# Designing a minibinder for an AtuA-like ferredoxin-fold protein

A phenylalanine on a β-strand, with a methionine and a leucine nearby, marked the binding site on this target, an AtuA-like ferredoxin-fold domain-containing protein from the Terrabacteria group. All structures and binding outcomes here were computed, not measured.

Target sequence: MALVQLSEIAQTRSGDKGDSSDVSIFAQNKELYEIFKQEITEERVFEHFKQLVTGPVQRFEMDNLLALKFLIDGALAGGASQSLRSDSLGKCFGSNLLRMKIEVPDHILAGAKCFRYPN

Starting 77-residue minibinder: SAEEEVDMLIRILAMMIIDAEGPMSQEKMLRKADRYLKRLRKKAGKLSPEEFFEWGARLTEAIEKGAEEGKKFLFNN

In silico complex, binder last:
Amino acid sequence: MALVQLSEIAQTRSGDKGDSSDVSIFAQNKELYEIFKQEITEERVFEHFKQLVTGPVQRFEMDNLLALKFLIDGALAGGASQSLRSDSLGKCFGSNLLRMKIEVPDHILAGAKCFRYPN
Amino acid sequence: SAEEEVDMLIRILAMMIIDAEGPMSQEKMLRKADRYLKRLRKKAGKLSPEEFFEWGARLTEAIEKGAEEGKKFLFNN
């Protein structure tokens, strides 16, 4: 088992959907996707964003796309700048999610491409 | 591998199109995919005729199956 930051092994895509933030995370292969389903739970995502969100986190499994989609309600709760921040904050949740770390079995990690982030 | 990277790109493109048009607009999604691939081929000169056909078929399949999966997301939210 290795502790890996998601930015090293995954890509995300984010945007707004009404009053919620919409974040998708894509696995490189089926083996990693099963690890993502095990490790990236609604509870962990809520804990990761708890200072920014007031609503629940819902997870949807897009098995054919090897992707998890998260709908994060109340992502701009209570006082985020409403003009620019509501548009920008929804799009930033994908990048922020990539900071989460998960445990990955070594043999699965060995089969994955590791992305580099120089800074 | 390079093949895994292309597969991941196809899946990301499929999600992007599904998010923009919604699963209930499958005809619109497929037209958008076709336009995207034609622009990529024409503007960047990056796809051979064989690649254009192959990527198009893979993207179409990903959109069709992904859109069906996505219906639960759109109707539940």
């Amino acid at each position: 088992m290795a502790l890996v930051q998601l930015s090293e092994i995954a890509q995300t895509r984010s945007g707004d959907k009404g009053d919620s933030s919409d974040v998708s995370i894509f696995a490189q292969n089926k083996e990693l996707y099963e690890i993502f389903k095990q490790e990236i739970t609604e509870e962990r995502v809520f804990e990761h964003f708890k200072q920014l969100v007031t609503g629940p986190v819902q997870r949807f499994e897009m098995d054919n796309l090897l992707a998890l989609k998260f709908l994060i309600d109340g992502a701009l709760a209570g006082g985020a700048s409403q003009s620019l921040r509501s548009d920008s904050l929804g799009k930033c949740f994908g990048s922020n999610l990539l900071r989460m770390k998960i445990e990955v079995p070594d043999h699965i990690l060995a089969g994955a491409k590791c992305f580099r982030y120089p800074n | 591998s390079a093949e895994e990277e292309v597969d991941m790109l196809i899946r990301i493109l499929a999600m992007m199109i599904i998010d923009a048009e919604g699963p209930m607009s499958q005809e619109k999604m497929l037209r958008k995919a076709d336009r995207y691939l034609k622009r990529l081929r024409k503007k960047a000169g990056k796809l051979s005729p064989e690649e254009f056909f192959e990527w198009g078929a893979r993207l179409t399949e990903a959109i069709e199956k992904g859109a069906e999966e996505g219906k639960k997301f759109l109707f539940n939210n």

Each round made replacements in the reference, the best binder up to that point.

## Round 1: M15→I + F73→Y

Binder M15, on helix 1, lay against target S24, F26, M62, L65 and K69, while F73, on helix 4, met target F60, K69 and L71. Predicted binding by the variant trailed that of the reference. No reliable pose emerged, leaving the cause unresolved.

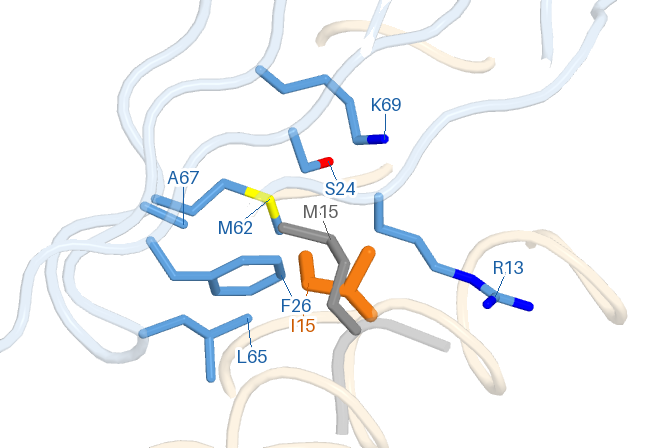
M15→I near target F26, M62 and L65, with the old side chain gray, the new one orange and target residues blue. Dashes in these pictures mark polar contacts in a single prediction; a bond that most other predictions lack is treated as absent in the text.

## Round 2: I12→V + A14→W

On helix 1, I12 touched target Q11 and F26, and A14 grazed target L65. The computed outcome was a large loss of binding. The complex could not be modelled confidently. Valine may have left a gap, or tryptophan may have crowded the interface edge.

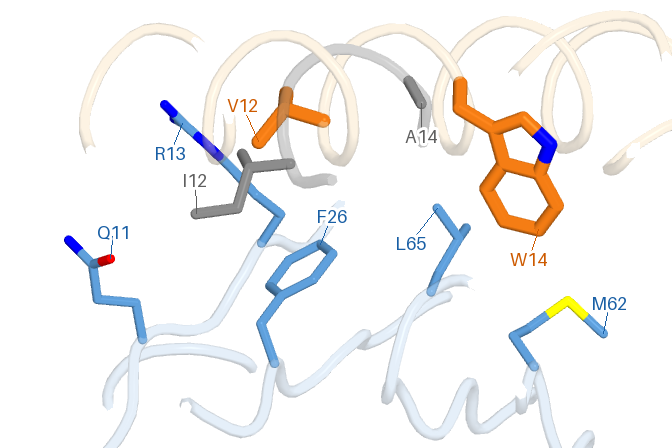
I12→V + A14→W beside target Q11, F26 and L65.

## Round 3: I18→W + F73→Y

Binder I18, on helix 1, brushed target L65, and F73 rested on target F60, K69 and L71. With both replacements in place, the binder was predicted to underperform the reference. Its placement was uncertain. Tyrosine's hydroxyl may have suited that largely nonpolar contact poorly, but it was never tried alone.

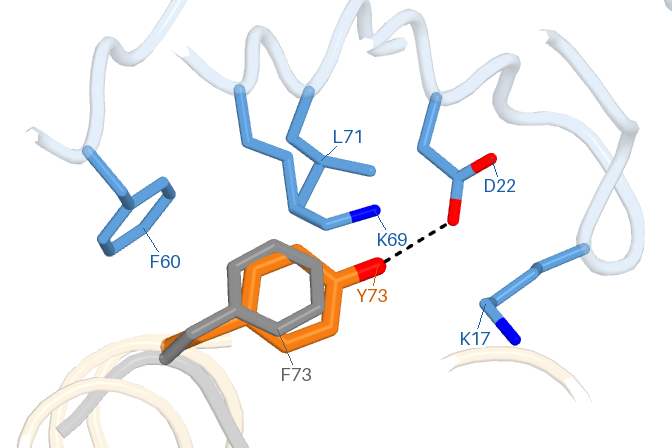
F73→Y near target F60, K69 and L71.

## Round 4: E4→Q + M15→V

On helix 1, E4 had no stable target contact, whereas M15 spanned the patch around target F26. Modelled binding was reduced. V15 kept only target F26 and M62, suggesting it was too short. Binder D19 also lost its salt bridge to target R13, although binder E69 gained a hydrogen bond to target N64.

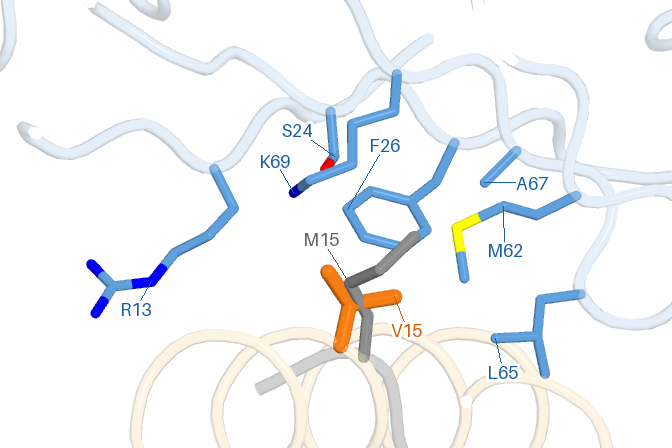
M15→V among target S24, F26, M62, L65 and K69.

## Round 5: M16→R + K32→L

Binder M16, on helix 1, leaned on target R13, while K32, on helix 2, had no lasting target contact. The variant was expected to bind more strongly and became the reference. R16 still lay against target R13 despite their like charges, L32 made no steady contact, and binder E69 gained a hydrogen bond to target N64. These contacts did not clearly explain the gain.

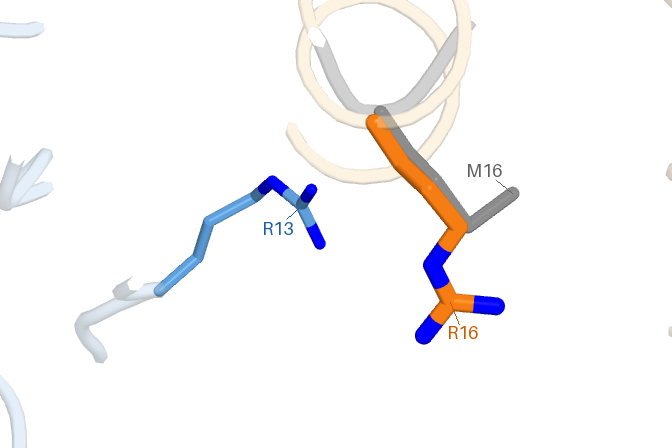
M16→R next to target R13.

## Round 6: R11→V + K72→M

Binder R11, on helix 1, hydrogen-bonded to the target backbone at A27 and L65 and lay along L65 and L66. K72, on helix 4, lacked a regular target partner. Predicted binding fell far behind that of the reference. V11 touched target F26 and L65 in a different pose, perhaps burying too little surface to repay the lost hydrogen bonds.

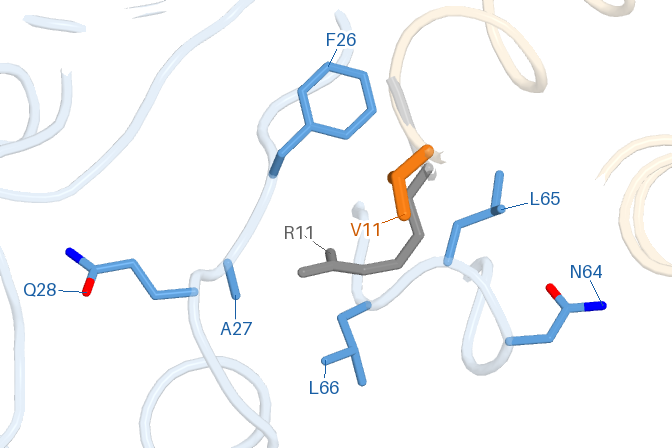
R11→V near target F26, A27, L65 and L66.

## Round 7: K65→E + E69→K

Binder K65, on helix 3, touched target N64. E69, on helix 4, sat against target M62, D63 and N64, hydrogen-bonding to the latter two. The computed result was a steep loss of binding, with no dependable pose. Lysine cannot accept hydrogen bonds as glutamate does, which may have removed an anchor.

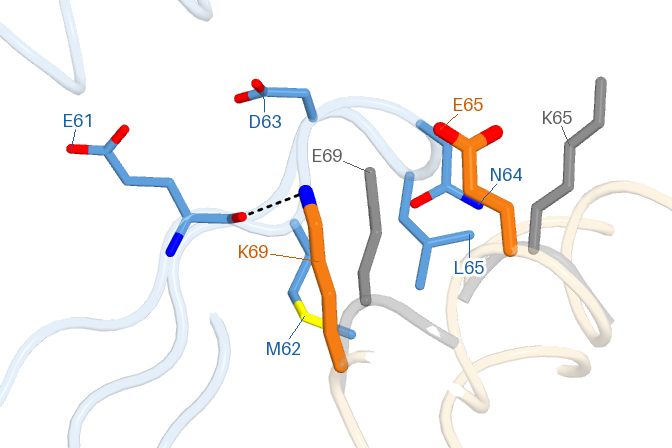
K65→E + E69→K beside target M62, D63 and N64.

## Round 8: R11→L + A62→S

Binder R11 held the target backbone at A27 and L65, and A62, on helix 3, skimmed target L65. With this pair, the binder far outperformed the reference in prediction and took its place.

L11 nestled against target F26, L65 and L66, while S62 had no steady contact. The pose shifted, bringing binder I12 onto target R13 and binder Q26 onto target F60, with a hydrogen bond to the target's E61 backbone. Binder E5 left target K113, and binder M8 left target Q11. Leucine plausibly filled the nonpolar patch better than valine had, though its effect was not isolated.

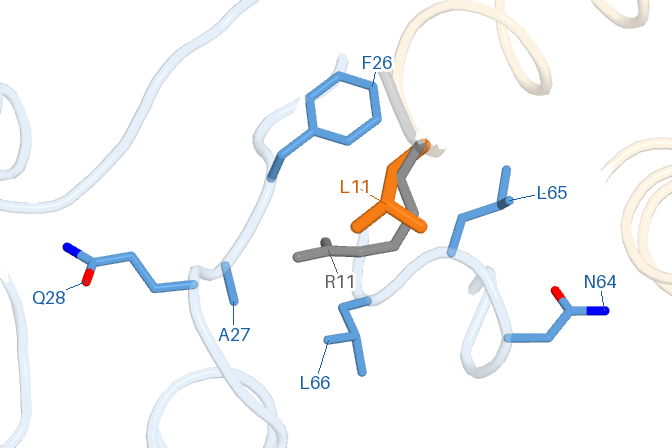
R11→L near target F26, L65 and L66.

## Round 9: M15→Y + L37→H

Binder M15 still covered target F26, M62 and their neighbours, and L37, on helix 2, met target N64 and L65. Predicted binding was sharply reduced, and no trustworthy pose was found. Either polar ring could have disrupted the close packing around target L65.

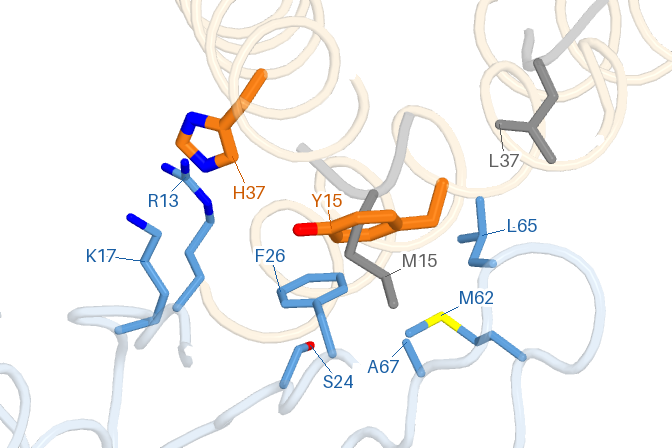
M15→Y + L37→H with target F26, M62 and L65.

## Round 10: L11→R + Q26→E

Binder L11 touched target F26, L65 and L66, while Q26, on helix 2, engaged target F60 and E61. The variant was expected to bind far more weakly than the reference. R11 regained its backbone hydrogen bonds in a shifted pose, but E26 disengaged and binder M29 left target F60 and M62. Repulsion from target E61 may have pushed helix 2 away.

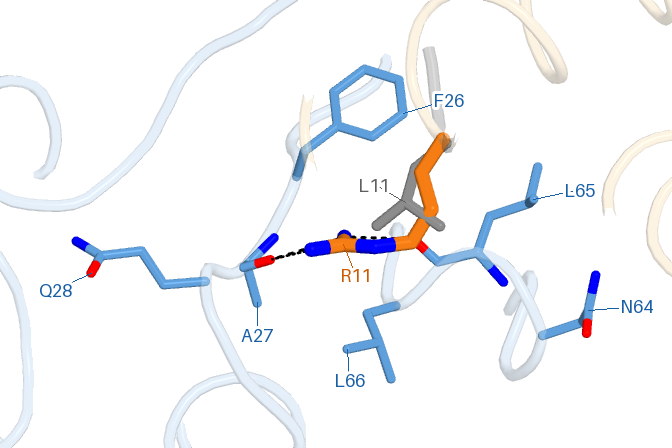
L11→R beside target A27, L65 and L66.

## Round 11: M15→H + Q26→Y

Binder M15 occupied the target's nonpolar patch, and Q26 hydrogen-bonded to the target's E61 backbone. Modelled binding lagged far behind that of the reference. The pose was uncertain, but rigid rings may have fitted poorly where flexible chains had been.

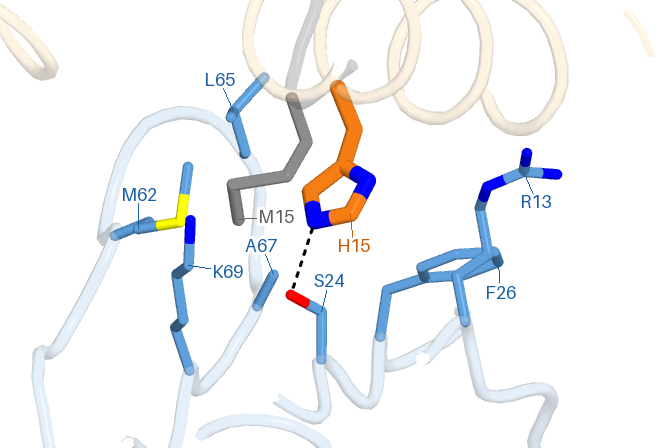
M15→H among target F26, M62 and L65.

## Round 12: M8→I + A14→W

On helix 1, M8 rested on target F26, and A14 just reached target L65. The predicted outcome was a large loss of binding, without a credible pose. Both variants carrying W14 fared badly, hinting at crowding, although each also altered a contact with target F26.

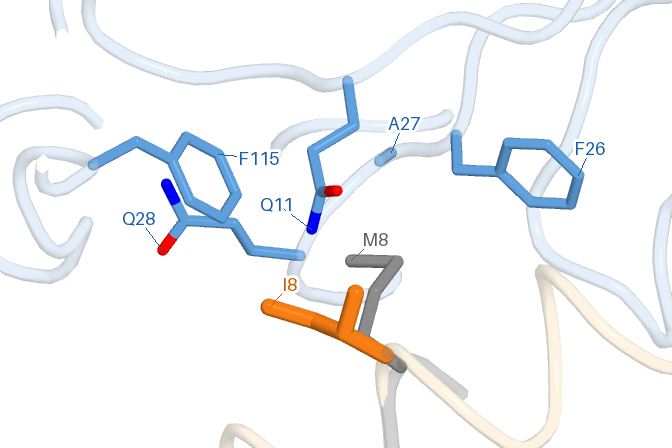
M8→I, laid onto the earlier design's pose, near target Q11, F26 and Q28.

## Round 13: Q26→G + A33→I

On helix 2, Q26 met target F60 and E61, and A33 sat against target L65. So altered, the binder was computed to perform far below the reference and could not be placed reliably. Glycine may have cost contacts and helix stability, or isoleucine may have lacked room.

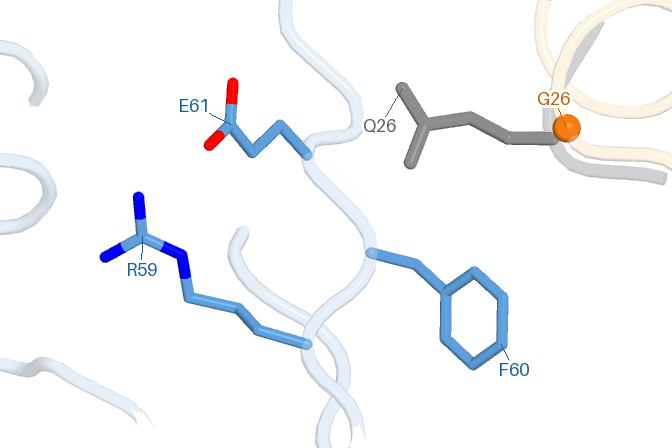
Q26→G, overlaid on the earlier design's pose, beside target R59, F60 and E61.

## Round 14: A2→N + L9→S

Neither A2 nor L9, both on helix 1, consistently touched the target. Predicted binding improved, and the variant became the reference. N2 and S9 found no steady target partners either, so contacts offered no explanation.

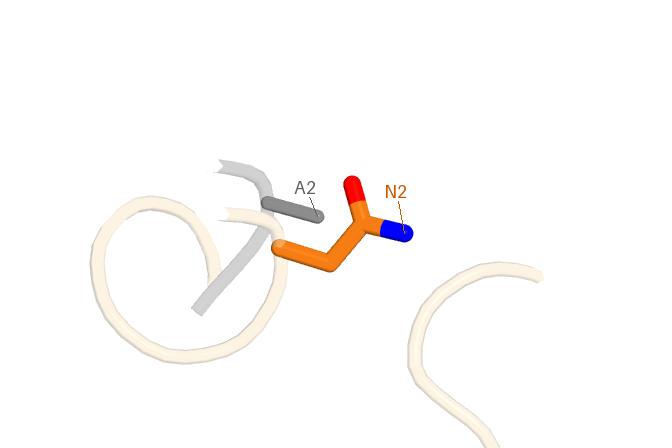
A2→N, with no target residue close enough to draw.

## Round 15: L11→R + M15→L

Binder L11 and M15 shared target F26 and L65, with M15 also reaching target S24, M62 and K69. The variant was expected to bind on par with the reference, which was retained. R11 touched target F26, L65 and L66 and hydrogen-bonded to the backbone at A27 and L65. L15 kept only target F26 and L65, while binder R16 settled against target R13. The added contacts may have offset the lost ones.

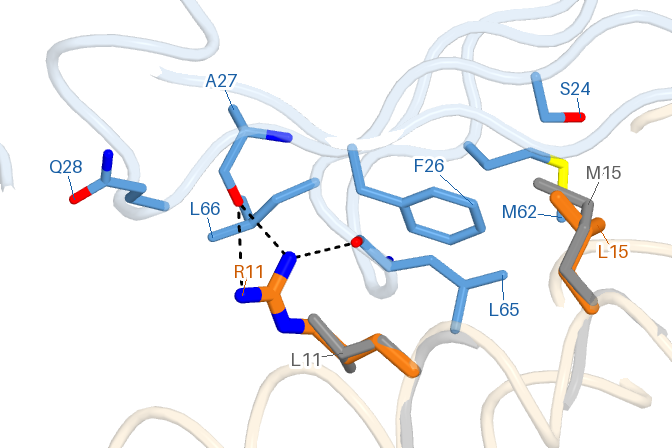
L11→R + M15→L near target F26, A27, M62 and L65.

## Round 16: I18→L + Q26→R

Binder I18 lightly touched target M62 and L65, and Q26 lay on target F60 and E61. Predicted binding fell far short of that of the reference. L18 remained peripheral, while R26 kept the hydrogen bond to target E61 but lost the packing, a plausible cause. Binder M15 also left target K69, although binder R16 and D19 gained contacts with target R13.

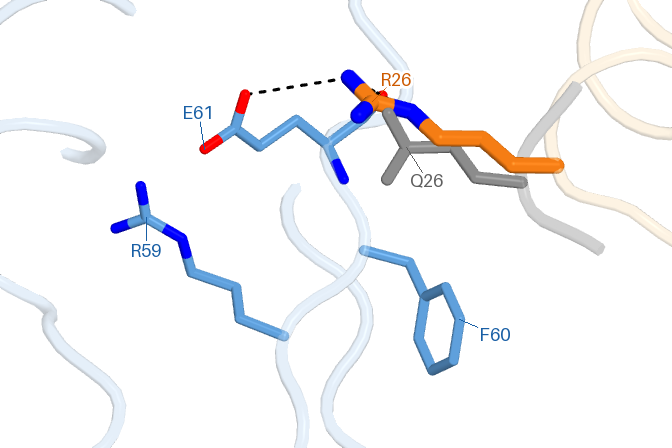
Q26→R beside target R59, F60 and E61.

## The final design

The best design came from round 14 and was predicted to bind far better than the start. It carried A2→N + L9→S + R11→L + M16→R + K32→L + A62→S.

Final sequence: SNEEEVDMSILILAMRIIDAEGPMSQEKMLRLADRYLKRLRKKAGKLSPEEFFEWGARLTESIEKGAEEGKKFLFNN

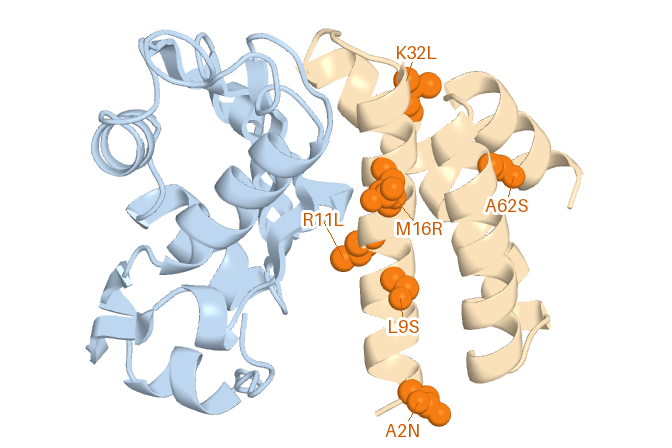
The final complex, with the target pale blue, the binder pale orange and side chains differing from the start as orange spheres.

## What this target wants

The predictions favored aliphatic side chains over target F26, M62 and L65, supplied by binder M8, L11, I12 and M15 on helix 1 and M29, L30, A33 and L37 on helix 2. Position 11 suited leucine, though arginine matched it when paired with L15. At position 15, methionine reached more of the site than leucine or valine. At the edges, binder D19 formed a salt bridge with target K69, and neutral binder Q26 combined packing on target F60 with a hydrogen bond to the E61 backbone.

The predictions disfavored variants with valine at binder position 11, tryptophan at 14, β-branched or aromatic residues at 15, or any replacement tried at 26. Because every replacement came with a partner, these preferences remained inferences.